Target, a bacterial ABM domain-containing protein: MEKVIVRYKLKPGKAAENEQLIKAVYQQLHREGMEGLSYATYKLDDGLTFMHIANYSGEGKAPLPDIEAFKAFQAGMQDRCDELPVVYHVTEIGSYNLRYDYSGSSVESDNN

Starting nanobody (VHH): QVQLQESGGGLVQAGGSLRLSCAASGRTFSNYVMGWFRQAPGKEREFVAAVSRDGDTTYYADSVKGRFTISRDNAKNTVFLQMNSLKPEDTAVYYCAGVRLAFFSGQASSYRYWGKGTQVTVSS

The two are predicted to dock like this:
């Protein structure tokens, strides 16, 4: 299981376009589902820096880059960014209450 | 996981062209965002270009935009760098790199798999 954190910074005036593209990604994910993916996107307080947190449980092909909404989001990325994405390959040291929206058999805390 | 081997480097006159190839083996090539980096003697490894898993989206360093083209052929497990209008400043060892789960990145630390490099020398 691998987890990445991606950080990039947009050019001034590009936040609305970037958020529309990201919203379309989450609309497609919620509509179609994607087993084994945990994915969240955050906009920092400067209004221009974004962080994506992705966790994929398989050794196989990661399917997120292949969905149409994600391709559309990524296509103009270089032109929208003042700082291109940096990928951090991370090890999770701990978590607490990150699965509050989990469906299926259970939502369990691992910190007890 | 994946092994990368560059080829196509050599000596070329300024204004000339070269095409670099990077052959991938081991794992499914189409799972990787691929990139090219270069390193001149005494300098840090710098970003040149990157290409998405399906080949449709590309990134370029400002210093090479309009002169270099990155592409890939997933059926042949190969990524290419077409280098046109070469300048003496393009002289470097060129490295192919890959990462499985990532966005494009201009930072070498974002890439997990690296080739051994191929020398490009541009004479004036």

The site combines target strands (Glu2, Val6, Val86 to His89), a loop (Gly60 to Asp66) and a helical stretch (Phe70 to Gln78). At the start, the nanobody's CDR2 meets the loop and helical stretch, while CDR3 runs along the strands and sets Phe103 among hydrophobic target side chains. Numbering is sequential along each chain and follows no antibody scheme. All structures and binding effects here are computed, not measured. Each variant makes one substitution in the incumbent, the best design so far.

Thr58Asn, in CDR2, leaves predicted affinity about the same. Threonine and asparagine both only graze target Gln78, so there is probably little to gain or lose in the exchange. The starting design remains the incumbent.

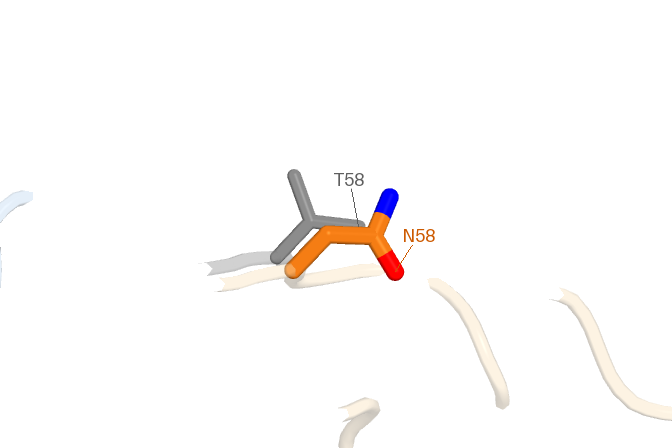
Thr58Asn, with the old side chain gray and the new one orange; target residues, blue in close-ups, are too distant to be drawn here. Each close-up shows one of several predicted models, with close polar atoms joined by dashes; some don't hold up in repeat predictions, and the text doesn't count them.

Gly106Thr, in CDR3, is predicted to bind far better and becomes the incumbent. Glycine hardly reaches target Pro85, whereas threonine rests against target Leu84 and forms a backbone-to-backbone hydrogen bond with Pro85. Nearby, binder Ser105 moves its hydrogen bond from the backbone of target Pro85 to that of Val87, although binder Arg100 loses its salt bridge to target Glu2. A beta-branched residue in place of flexible glycine plausibly steadies CDR3 against the target backbone.

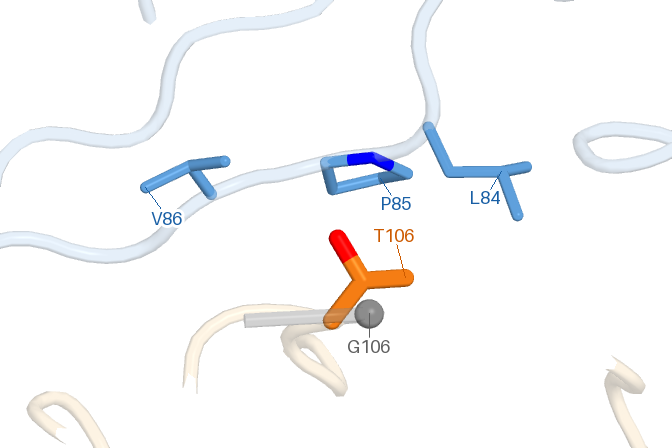
Gly106Thr with target Leu84, Pro85 and Val86.

With Ser105Thr, next door, predicted affinity decreases sharply, and serine stays. Serine lies against target Val87 and hydrogen-bonds to its backbone. The variant cannot be placed reliably on the target, so there are no new contacts to compare. The added methyl group may not fit, but that is a guess.

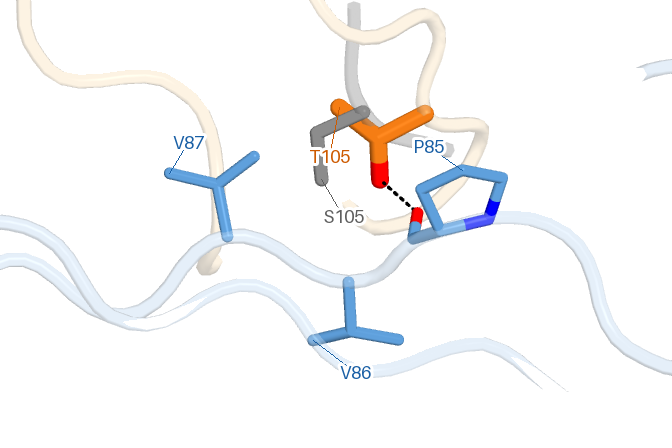
Ser105Thr with target Pro85, Val86 and Val87.

The CDR3 variant Arg100Trp is predicted to bind worse and is dropped. Arginine only skims target Glu2, Gly60 and Lys61, while tryptophan presses against Glu2, Val4, Ala54, Asn55 and Tyr56. However, hydrogen bonds are lost between binder Tyr60 and target Gln78 and between binder Ser105 and target Val87, with the serine returning to Pro85. The bulky ring seems to gain local contact at the expense of the wider fit.

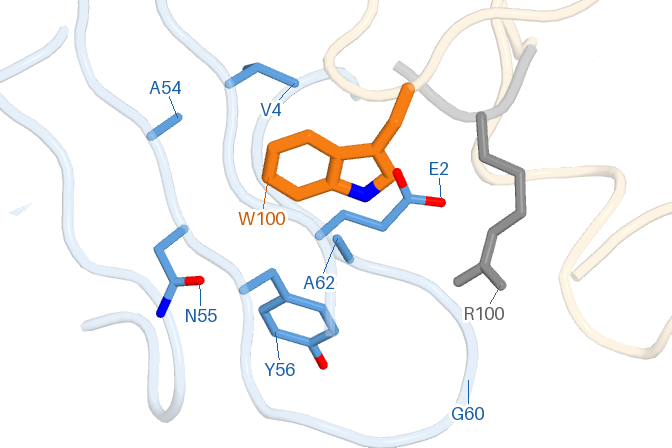
Arg100Trp with target Glu2, Val4, Ala54, Asn55, Tyr56, Gly60 and Ala62.

Predicted affinity decreases with Ser105Met, so the incumbent stands. Methionine has no hydroxyl to offer the backbone of target Val87 and instead meets target Pro65 as the nanobody shifts position. Taken with the threonine result, this suggests that the position needs both a hydrogen-bond donor and very little bulk.

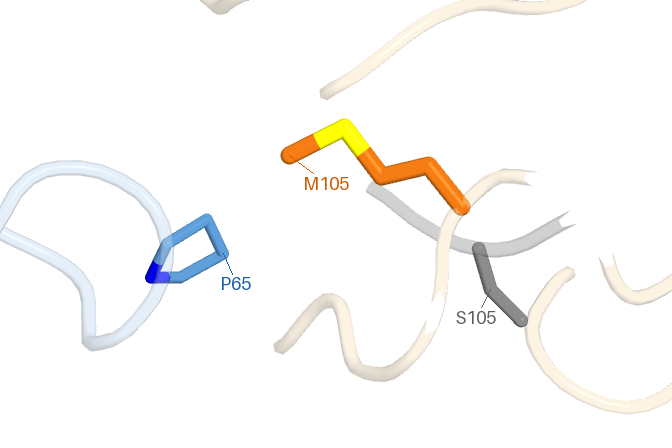
Ser105Met with target Pro65, the old binder overlaid on the new pose.

Arg53Trp, in CDR2, is predicted to bind worse and is not kept. Arginine contacts target Lys61 and Pro65, hydrogen-bonds to the Ala62 backbone and forms a salt bridge with Asp66. Tryptophan lies against Pro65 and Asp66 and bonds to the Pro65 backbone. Farther away, binder Ser105 and Thr106 lose their respective bonds to target Val87 and Pro85, so the cost may lie in how accommodating the ring disturbs CDR3.

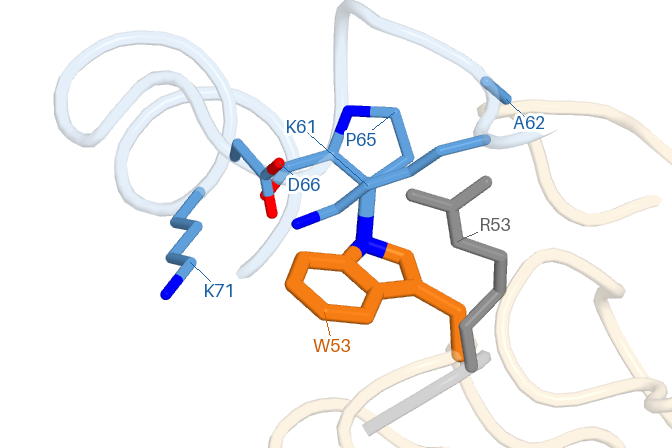
Arg53Trp with target Lys61, Ala62, Pro65, Asp66 and Lys71.

Phe103Trp makes no appreciable difference to predicted affinity, and phenylalanine stays. This CDR3 residue sits among target Val6, His52, Phe70 and Phe73. Tryptophan keeps those neighbours and adds Tyr8, Met77 and Pro85, but the backbone of binder Ala102 loses a hydrogen bond to target Gln74. The pocket apparently accepts a larger aromatic, with gains and losses that may cancel.

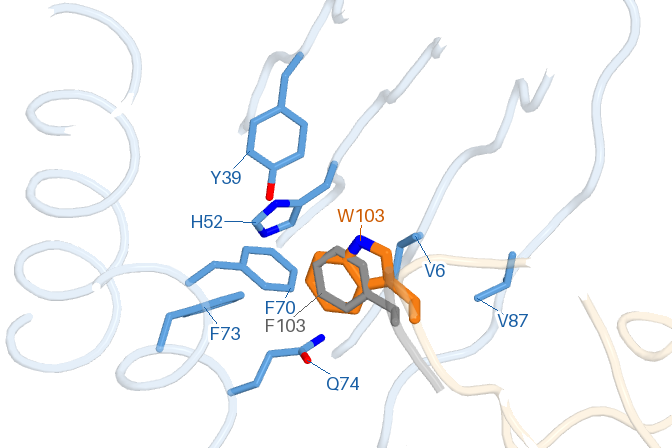
Phe103Trp with target Val6, Tyr39, His52, Phe70, Phe73, Gln74 and Val87.

With Tyr59Ser, in CDR2, the nanobody is predicted to bind worse, so tyrosine is retained. Its ring lies against target Met77 and Gln78, whereas serine finds no lasting contact. The nanobody also shifts, losing the salt bridge from its Asp54 to target Lys71 and the bond from its Tyr60 backbone to target Gln78. The ring probably helps seat CDR2 on the helical stretch.

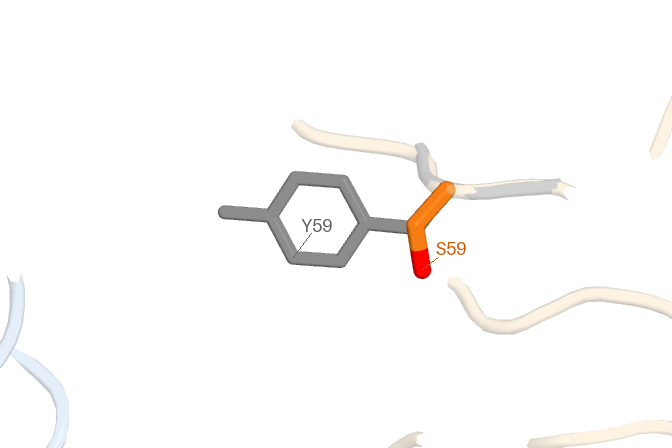
Tyr59Ser, the old binder overlaid on the new pose, with no target residue near enough to draw.

Predicted affinity increases with Gln107Leu, which joins Thr106 in the incumbent. Glutamine contacts target Val86, while leucine spans both Val86 and Tyr88. Elsewhere in CDR3, Phe104 gains contact with target Leu84, and Ser105 with target Val86. Alternate side chains on a strand point the same way, so Val86 and Tyr88 likely form a hydrophobic patch that suits leucine better than a polar amide.

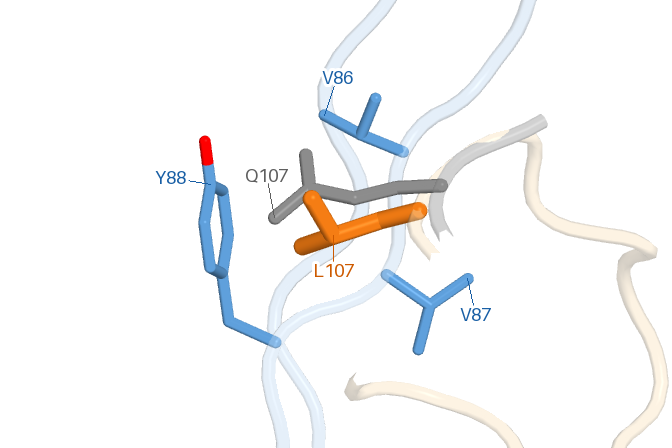
Gln107Leu with target Val86, Val87 and Tyr88.

Phe104Tyr, also in CDR3, is predicted to bind worse and is set aside. Phenylalanine rests on target Leu84 and Pro85, but tyrosine only brushes Gln74, Pro85 and Val87. A hydroxyl is costly to bury without a partner, and its polarity or extra length may keep the ring from settling.

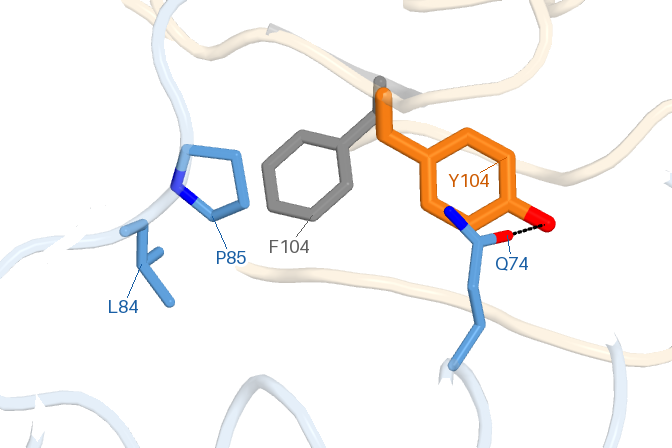
Phe104Tyr with target Gln74, Leu84 and Pro85.

Ala102Pro is predicted to bind better and is carried forward. The CDR3 alanine contacts target Pro65 and Phe70, and its backbone bonds to Gln74. Proline instead nestles against target Tyr56, Ala62, Leu64 and Pro65, while binder Phe103 trades target His52 and Phe73 for Val4 and Ala54. The proline ring may both fill a nonpolar hollow and stiffen CDR3, though this variant cannot separate those effects.

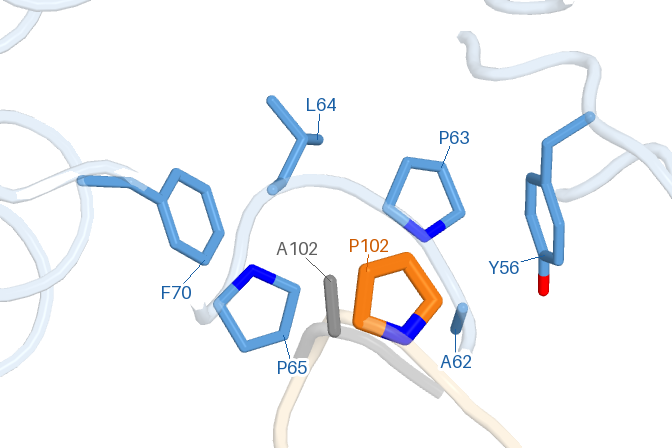
Ala102Pro with target Tyr56, Ala62, Pro63, Leu64, Pro65 and Phe70.

Ser110Trp brings a large decrease in predicted affinity and is discarded. This CDR3 serine hydrogen-bonds to the backbone of target Val87, and its own backbone bonds to target His89. Tryptophan keeps the His89 bond and touches target Val4 and Val87, but loses the Val87 bond. The nanobody moves, and its Tyr59 and Tyr60 lose their respective contacts with target Met77 and Gln78. There appears to be too little room for a large ring beside this strand.

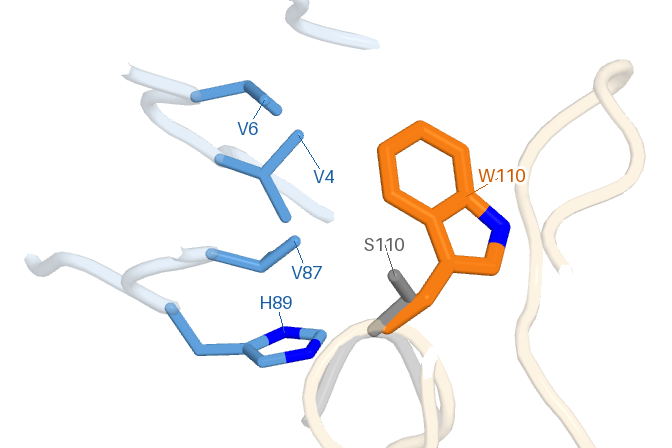
Ser110Trp with target Val4, Val6, Val87 and His89, the old binder overlaid on the new pose.

The Tyr59Thr variant is predicted to bind far worse, leaving the incumbent in place. Tyrosine by now covers target Met77, Gln78, Leu84 and Pro85, while threonine reaches only Gln78 and Leu84. Gains elsewhere, including a salt bridge from binder Asp54 to target Lys71, do not compensate. Serine and threonine both retain a hydroxyl, so the broad ring is probably what matters.

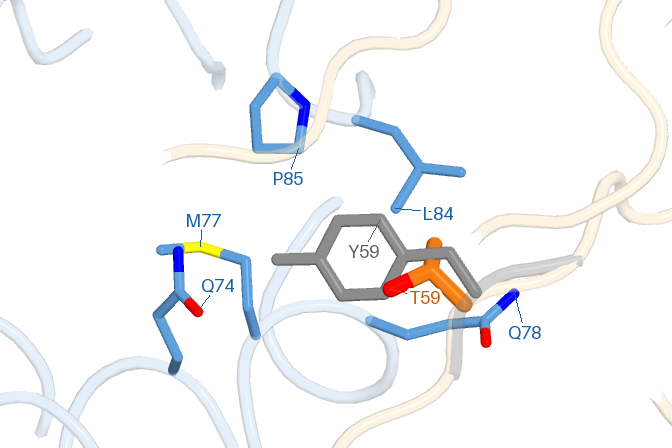
Tyr59Thr with target Gln74, Met77, Gln78, Leu84 and Pro85.

Predicted affinity is essentially unchanged by Thr57Tyr, in CDR2, and threonine stays. It makes only glancing contact with target Gln74 and Ala75, whereas tyrosine lies along Lys71, Gln74 and Ala75 and bonds to the Lys71 backbone. The contacts do not explain why this brings no benefit.

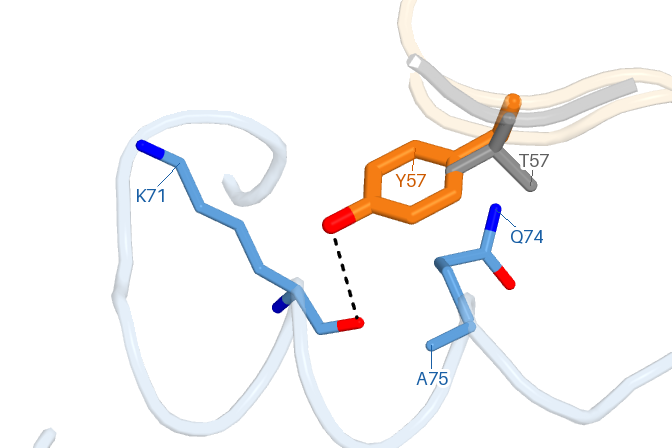
Thr57Tyr with target Lys71, Gln74 and Ala75.

Arg53Met is predicted to bind about as well as the incumbent and is not adopted. Methionine preserves the contacts with target Lys61 and Pro65 but gives up the Ala62 hydrogen bond and the Asp66 salt bridge. Those polar interactions therefore look dispensable, at least in this background. Set beside the tryptophan result, this suggests that a slender, flexible chain matters more than charge.

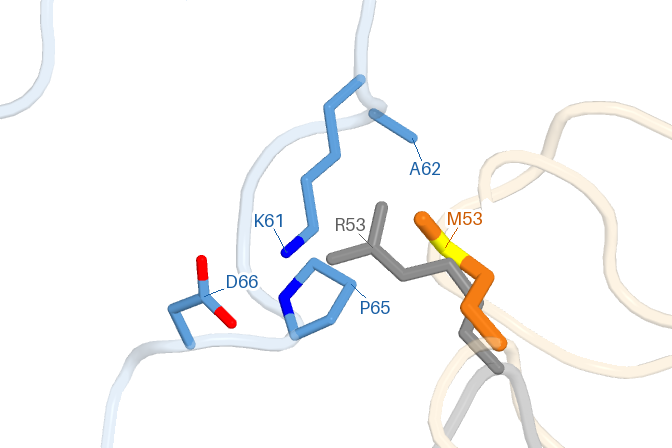
Arg53Met with target Lys61, Ala62, Pro65 and Asp66.

Arg112Leu, near the end of CDR3, has little effect on predicted affinity, so arginine remains. It forms a salt bridge with target Glu2 in the incumbent, while leucine makes no consistent contact. The bridge seems to contribute little, as is common when water competes for the charges.

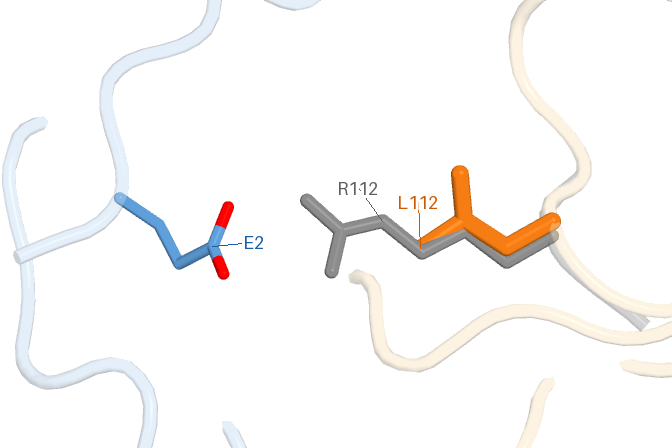
Arg112Leu with target Glu2.

With Phe104Leu, predicted affinity increases, and the variant becomes the incumbent. In this background phenylalanine only lightly touches target Gln74, Pro85 and Val87, and leucine does the same. The visible gain is elsewhere, between binder Thr57 and target Gln74, so local contacts do not explain the result. A smaller nonpolar residue may let its neighbours settle, which would also fit the decrease predicted for tyrosine.

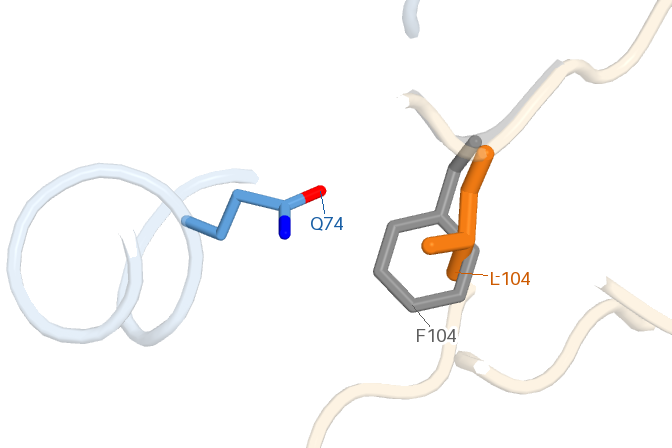
Phe104Leu with target Gln74.

The best design overall carries Ala102Pro, Phe104Leu, Gly106Thr and Gln107Leu, all in CDR3. It is predicted to bind far better than the starting nanobody, and its interface is modelled with confidence.

Final nanobody: QVQLQESGGGLVQAGGSLRLSCAASGRTFSNYVMGWFRQAPGKEREFVAAVSRDGDTTYYADSVKGRFTISRDNAKNTVFLQMNSLKPEDTAVYYCAGVRLPFLSTLASSYRYWGKGTQVTVSS

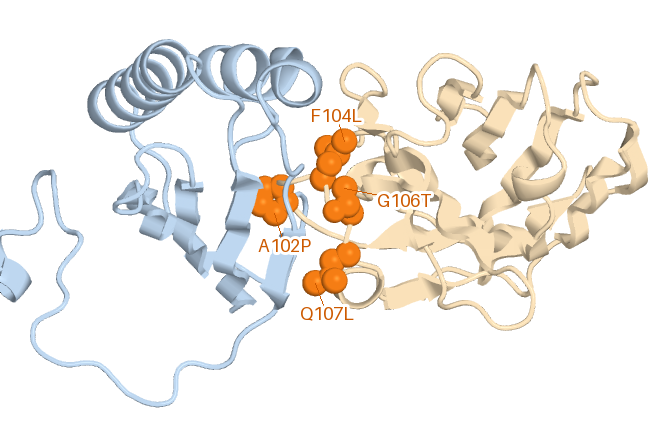
The final complex, with the target pale blue, the binder pale orange and the side chains that differ from the start as orange spheres.

Against this target, the predictions favor a CDR3 that follows target Leu84 to His89 closely, combining hydrogen bonds to the backbone with nonpolar contact. On the binder, that means small serines at 105 and 110 to bond with target Val87, threonine at 106 against target Leu84 and Pro85, and leucine at 107 over target Val86 and Tyr88. They also favor proline at binder position 102 against target Tyr56 and the nearby loop, an aromatic at 103 in the pocket around target Val6 and Phe70, and leucine over either ring tried at 104. In CDR2, they favor the broad ring of Tyr59 across target Met77, Leu84 and Pro85, and a long flexible side chain at 53, charged or not.

The substitutions to avoid, on these predictions, are those that enlarge binder Ser105 or Ser110, shrink Tyr59, or put tryptophan at 53 or 100 or tyrosine at 104. Binder positions 57, 58 and 112 are indifferent to the single substitution tried at each. Extra contact alone does not reliably increase predicted affinity, and the gains here come from modestly sized side chains that appear to fit without displacing the rest of the interface.